# Reshaping a minibinder along the edge of a lectin-like domain

The surface covered by this binder combined two features: an exposed strand near the start of the target chain, and a neighboring helix bearing both greasy and charged side chains. The target was the C-type lectin domain of rat killer cell lectin-like receptor subfamily B member 1B, allele A, and the binder had 65 residues. Nothing here was made or assayed, so all structures and outcomes are computed predictions.

Target sequence: HQDKCFHVSQTSITWKGSLADCGGKGATLLLVQDQEELRFLRNLTKRISSSFWIGLSYTLSDEKWKWINGSTLNSDALNITGDTEKDSCASVSQDKVLSESCDSDNIWICQ

Starting binder: GIKDIFAILLKDGPYILIYVYEEDGYLYYEAFFFDDDEGIEEEVSESDDLEEVLKDIKEFLKRRQ

Modelled complex:
Amino acid sequence: HQDKCFHVSQTSITWKGSLADCGGKGATLLLVQDQEELRFLRNLTKRISSSFWIGLSYTLSDEKWKWINGSTLNSDALNITGDTEKDSCASVSQDKVLSESCDSDNIWICQ
Amino acid sequence: GIKDIFAILLKDGPYILIYVYEEDGYLYYEAFFFDDDEGIEEEVSESDDLEEVLKDIKEFLKRRQ
Repeated sequence: HQDKCFHVSQTSITWKGSLADCGGKGATLLLVQDQEELRFLRNLTKRISSSFWIGLSYTLSDEKWKWINGSTLNSDALNITGDTEKDSCASVSQDKVLSESCDSDNIWICQ
Repeated sequence: GIKDIFAILLKDGPYILIYVYEEDGYLYYEAFFFDDDEGIEEEVSESDDLEEVLKDIKEFLKRRQ
């Protein structure tokens, strides 16, 4: 799309369910590519007063955060709060990116 | 209640939110423009006709170019 268009869910499901829902619409969970998108997400979380899944996950076997397109998270780009003692998924809340259980329920954002 | 929210991120930070409401199987739409750096919040359109809302958004954006 010429403009950056996003869909924000109004129900909560697991990270995997969110990814599948976006895929069924021909979209994907959000990949944060630049500071403009990050600022938009921070403003959106304040306006909606909610946290939401993004397309970033951690596997214990790789010990790395990876975007759903396969690229590895650059640690200088985002600080993730929370432990990674198991497979985890990332959500955005206000000014933080959080590490959470992938089985938790959150709203999500598709692009 | 709110069924869906769609967002259009514009160049340089402003964005449009489109709220989709559902009541008894009927849909209603509201579109708002936000520029948080300038403290601007402006209703662009509201209608039960999505095509009219999208048209109003396009006209709004043309006026701002």

In the starting model, the binder's first strand paired with the target's through backbone hydrogen bonds to target K4, F6 and V8. Other binder residues reached the helix, from target E36 to R47.

A script chose the changes. Each candidate was built on the template, the best design so far, and its changes were carried forward only if it ranked higher.

## I8A/Y19N/F34P

Binder I8 rested against target D3 and binder F34 against target R47, which binder Y19 only grazed. The candidate ranked lower and could not be placed reliably on the target. Proline lacks a backbone NH and may have disrupted the binder's sheet, though all three changes also removed bulk.

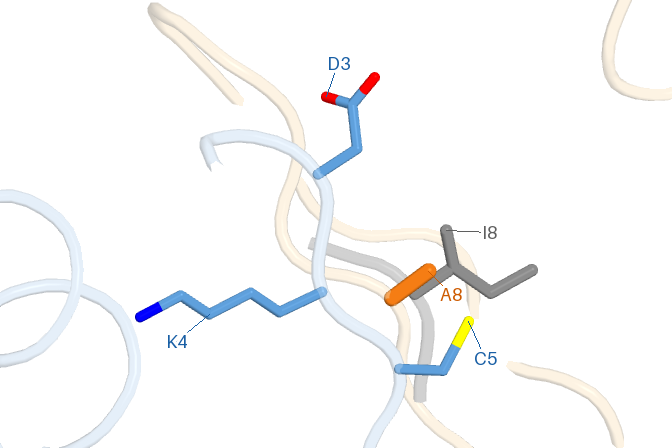
I8A near target D3, K4 and C5, with the old side chain gray, the new one orange and target residues blue, as in all the close-ups. Only one of the repeated predictions is pictured each time, with dashes for its possible hydrogen bonds; the text goes by what most predictions agree on, which may be fewer bonds.

## I2S/E41Y

Binder I2 lay against target Q10, while binder E41 brushed target R47. The ranking held about level. The new serine hydrogen-bonded to Q10 and the tyrosine found no lasting partner, suggesting that these peripheral positions had some latitude.

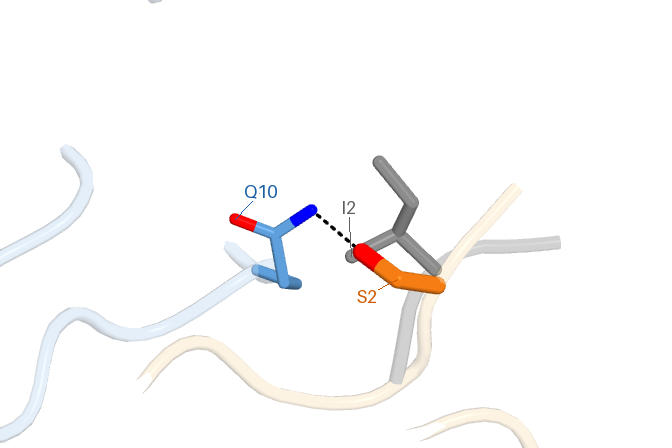
I2S beside target Q10.

## I5M/L9M/L17M

In the binder, I5 touched target Q10, L9 met target F6, E37 and F40, and L17 met target L44. Three methionines left the ranking essentially unchanged. They preserved those contacts and the strand pairing, adding side-chain contacts with target V8 and E36, while binder A7 lost touch with target F6. Flexible and nonpolar, methionine seemed an adequate substitute.

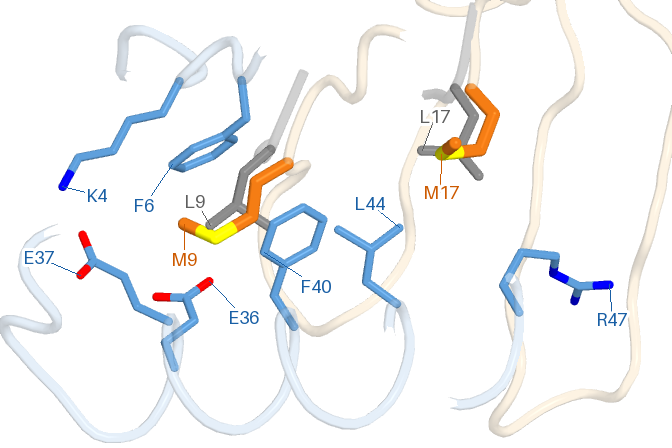
L9M and L17M with target K4, F6, E36, E37, F40, L44 and R47.

## K3Q/F6Y

Binder K3 skimmed target Q10, and binder F6 leaned on target H7. This candidate roughly tied with the template. Both contacts persisted, the latter presumably because tyrosine retains an aromatic ring.

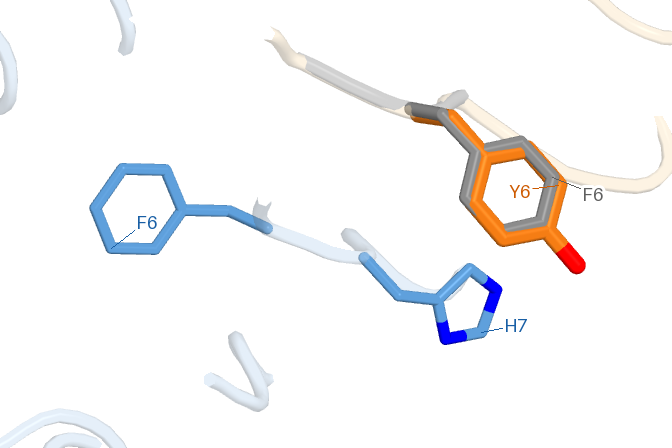
Binder F6Y next to target F6 and H7.

## K3Q/F6A/L10Y

The same binder residues, K3 by target Q10 and F6 on target H7, changed along with L10, which grazed target E36. The result ranked lower, with an uncertain binding pose. Since K3Q had just been tolerated, the lost ring or the bulkier residue at position 10 was the likelier cause.

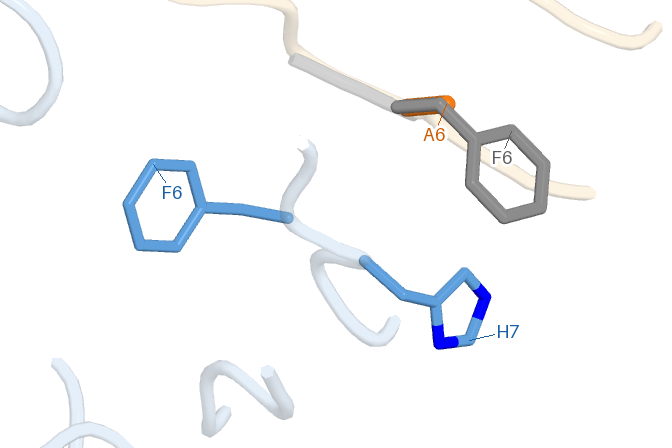
Binder F6A next to target F6 and H7.

## I5L/Y15F/L17H

Binder I5 touched target Q10, and binder L17 target L44. Between them, binder Y15 contacted target F40 and N43 and hydrogen-bonded to R47. The ranking dropped, and no dependable complex emerged. A polar histidine may have suited the greasy L44 site poorly, but its effect could not be separated from the others.

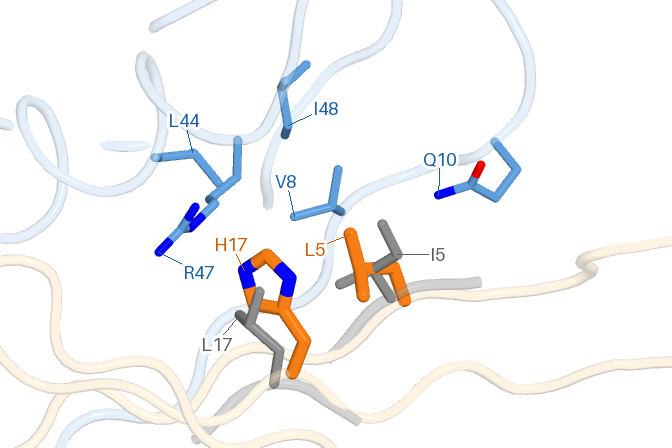
I5L and L17H with target V8, Q10, L44, R47 and I48.

## F6Y/Y15F/Y19P

Binder F6 sat on target H7, binder Y15 bonded to target R47, and binder Y19 lay at that arginine's fringe. This combination ranked lower and had no trustworthy pose. F6Y had been tolerated earlier, which pointed to the proline within a strand or the missing hydroxyl at position 15.

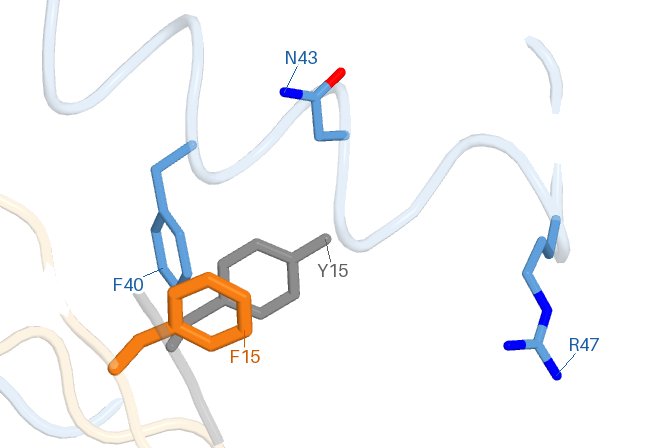
Y15F near target F40, N43 and R47.

## L10N/L17I

Binder L10 made slight contact with target E36, and binder L17 rested on target L44. The pair ranked lower, its placement unresolved. Asparagine favors strands less than leucine does, and isoleucine branches closer to the backbone; either might have mattered.

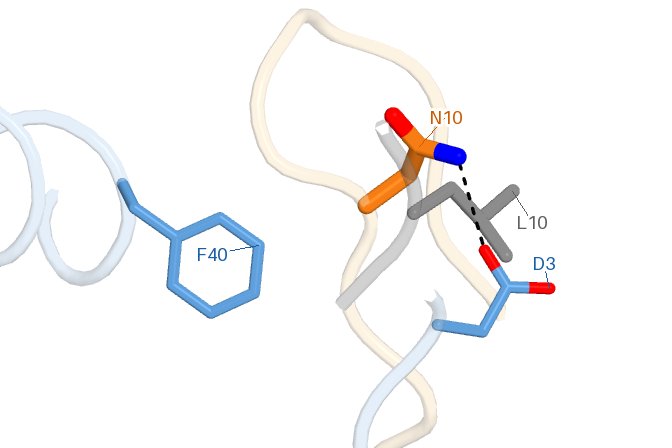
L10N near target D3 and F40.

## G13K/F34M

The backbone of binder G13 hydrogen-bonded to target E36, and binder F34 lay against target R47. Down went the ranking, along with confidence in the pose. Lysine may have crowded a close backbone approach, while methionine gave up a flat ring well suited to arginine.

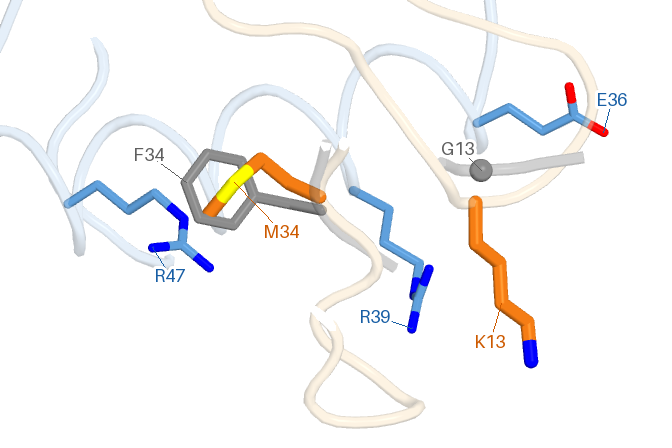
G13K and F34M with target E36, R39 and R47.

## I2M/L10E

Binder I2 contacted target Q10, and binder L10 brushed target E36. The candidate ranked lower and lacked a convincing docked arrangement. Position 2 had accepted serine, so suspicion fell on position 10, although its slight contact did little to explain why each candidate altering it had fallen.

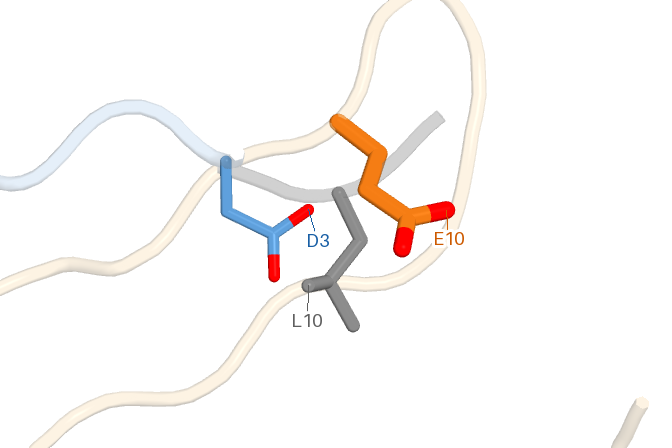
L10E near target D3.

## I5M/A7G/D12G

Binder I5 touched target Q10, binder A7 nestled against target F6 and F40, and the backbone of binder D12 bonded to target E36. This candidate ranked higher and became the template.

All three positions kept their backbone hydrogen bonds. Binder M5 now touched target V8 and I48. Position 7 lost its side-chain contacts and binder L17 gained target F6, while binder L9 lost target E37 and binder Y15 lost N43. Removing alanine's methyl group may have let the binder settle closer around target F6. Removing the aspartate may also have eased repulsion near target E36, and no change could claim sole credit.

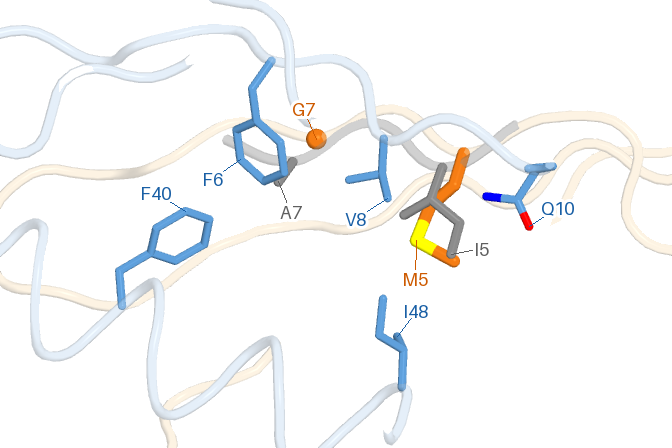
I5M and A7G with target F6, V8, Q10, F40 and I48.

## G7A/I8D

Binder G7 paired with the backbone of target F6, and binder I8 touched target D3. The ranking fell steeply, leaving no credible pose. Aspartate would put a negative charge near D3, and the restored methyl may have added crowding.

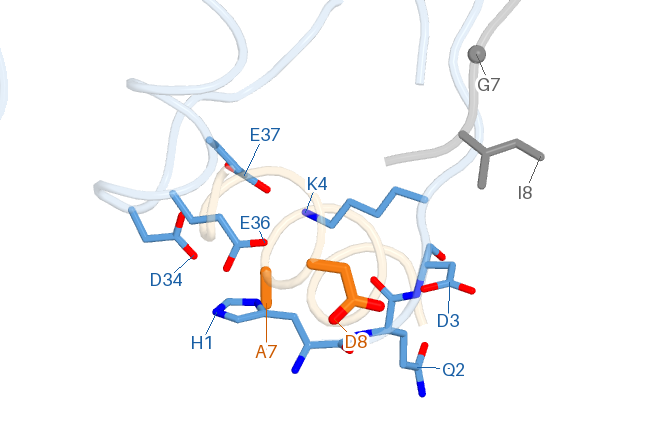
I8D and G7A, laid onto the earlier design's pose, with target H1, Q2, D3, K4, D34, E36 and E37.

## G13L/F34L

Binder G13 still bonded to target E36, and binder F34 still met target R47. Two leucines ranked far lower, with the binder's position in doubt. As with G13K/F34M, a need for glycine could not be distinguished from a need for the ring.

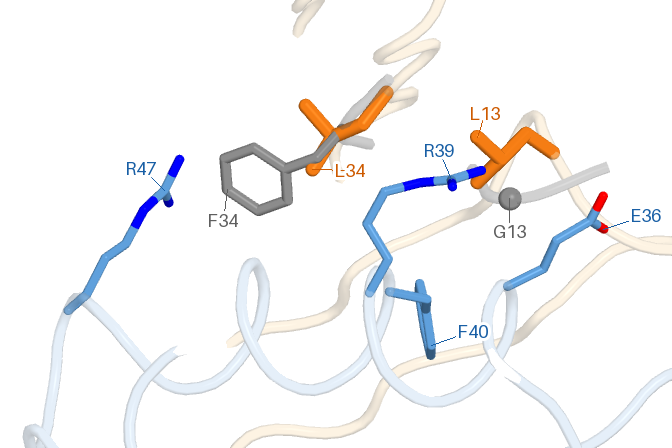
G13L and F34L with target E36, R39, F40 and R47.

## K3R/L9Q

Binder K3 grazed target Q10, while binder L9 paired with target K4 and touched target F6 and F40. The ranking hardly moved. Arginine remained peripheral; glutamine kept leucine's contacts and hydrogen-bonded to target Q111. Nearby, binder Y15 and L17 traded target F40 and L44 for R47, and binder G13 lost its bond to target E36. Gains and losses may have canceled.

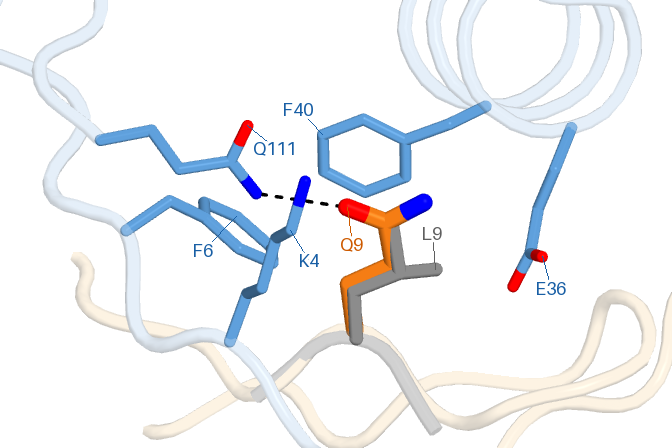
L9Q with target K4, F6, E36, F40 and Q111.

## Y15I/D36E

Binder Y15 touched target F40 and hydrogen-bonded to R47. Binder D36 touched target N43 and formed a salt bridge with R47. The candidate ranked higher, and both changes entered the template.

Binder I15 contacted target F6, F40 and N43, and binder E36 reached target K46 while bonding through its backbone to N43. Binder G13 switched its hydrogen bond from target E36 to N43, and binder L17 left target L44. A compact, strand-favoring isoleucine plausibly fitted the aromatic patch better, with glutamate adding reach. Evidently the tyrosine hydroxyl was dispensable in this setting.

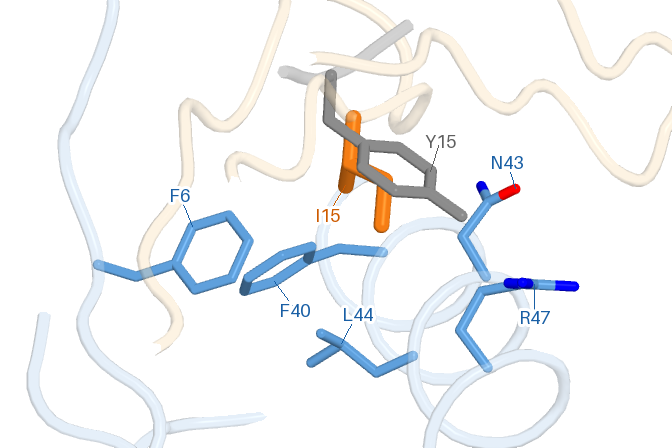
Y15I with target F6, F40, N43, L44 and R47.

## G7A/S47N/Q65N

Binder G7 paired with target F6; binder S47 and Q65 had no persistent target partners. This set ranked much lower. Binder N47 stayed clear of the target, and N65 merely brushed target H1. The alanine touched target F40, and binder I2 and M5 gained target Q10, but binder I15 and L17 both lost target F6, and binder E36 lost its bond to N43. The methyl may have wedged the surfaces apart.

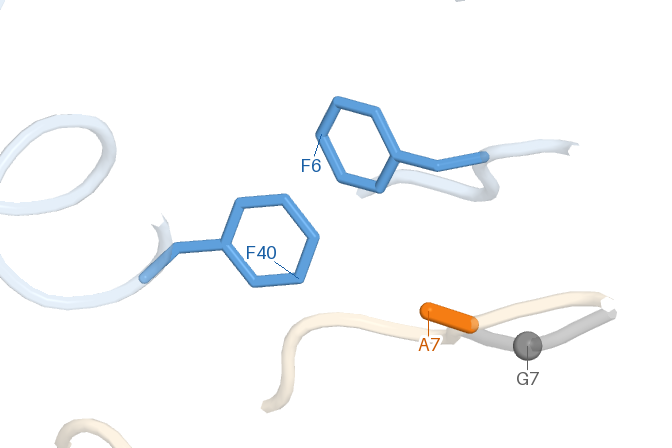
G7A beside target F6 and F40.

## G7A/F34Y

Binder G7, paired with target F6, changed this time alongside binder F34, which lay on target R47. The candidate ranked far below the template. Tyrosine kept the R47 contact, but alanine again met F40, and the same contacts with target F6 and N43 disappeared. Identical losses with different accompanying changes strongly suggested that G7A was responsible.

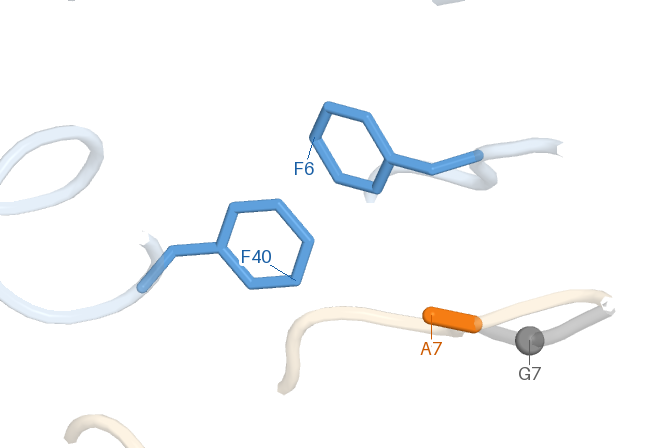
G7A with target F6 and F40.

## I8F/I16V

Binder I8 touched target D3, and binder I16 only skimmed target F6. The pair ranked far higher and became the template. Binder F8 lay against target C5, while V16 remained marginal. Binder L9 gained contact with target F6, and binder I15 lost F40. The broad ring probably covered the target strand better, although a contribution from valine could not be excluded.

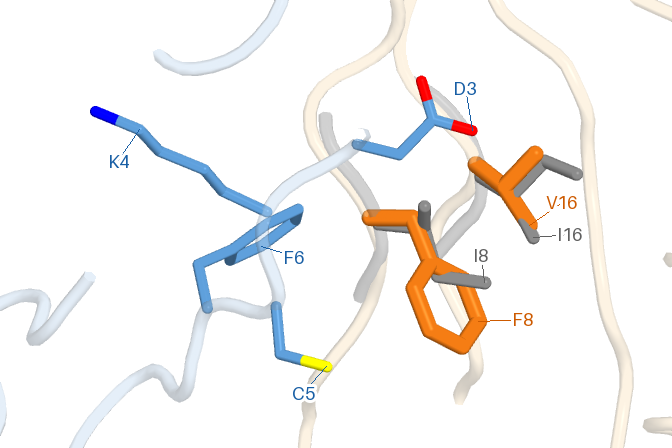
I8F and I16V with target D3, K4, C5 and F6.

## L9R/L17E

Binder L9 contacted target K4, F6, F40 and Q111, and binder L17 touched target F6 and R47. The ranking came out far lower. Arginine retained F40 and bonded through its backbone to target D3 and K4, but brought its positive charge close to K4. Glutamate lay against greasy target L44. Neither touched target F6, and binder D37 lost its packing against target R39. Charge in this nonpolar patch probably hurt, given that neutral substitutes had been tolerated.

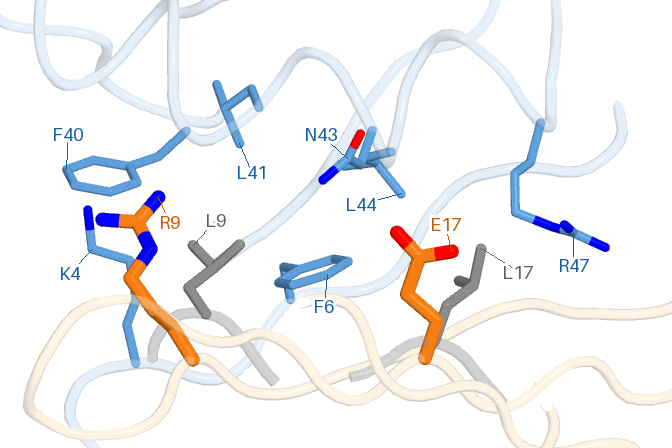
L9R and L17E with target K4, F6, F40, L41, N43, L44 and R47.

## The resulting design

The best design carried I5M/A7G/I8F/D12G/Y15I/I16V/D36E. It ranked far higher than the start, and its interface was predicted with confidence.

Final binder: GIKDMFGFLLKGGPIVLIYVYEEDGYLYYEAFFFDEDEGIEEEVSESDDLEEVLKDIKEFLKRRQ

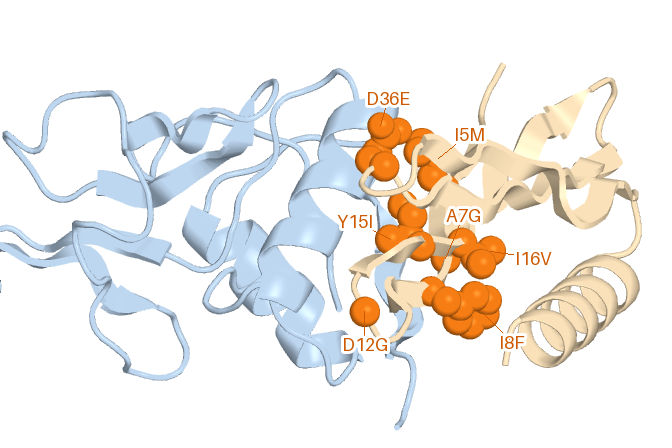
The whole final complex, with the target pale blue, the binder pale orange and side chains that differ from the start as orange spheres.

## What this target wants

The predictions favored a paired strand, with binder positions 5, 7 and 9 hydrogen-bonded to the backbone of target V8, F6 and K4. Along it, they favored a nonpolar residue at 5, glycine at 7, and aromatic rings at 6 and 8, against target H7 and C5.

Target F6 appeared to be the hub, surrounded by binder L9, I15 and L17. Nonpolar side chains suited these positions, though 9 also accepted glutamine. Toward the helix, the best model used binder G12 and G13 for backbone bonds to target E36 and N43, and binder F34 against R47. Acidic binder residues at 36, 37 and 41 formed salt bridges with target R39, R42 and R47.

The predictions argued most clearly against even a methyl group at binder position 7. With less certainty, since changes came in groups, they disfavored charge at 9 and 17, a small or acidic residue at 8, replacing L10, adding a side chain at 13, losing the ring at 34, and proline within the strands.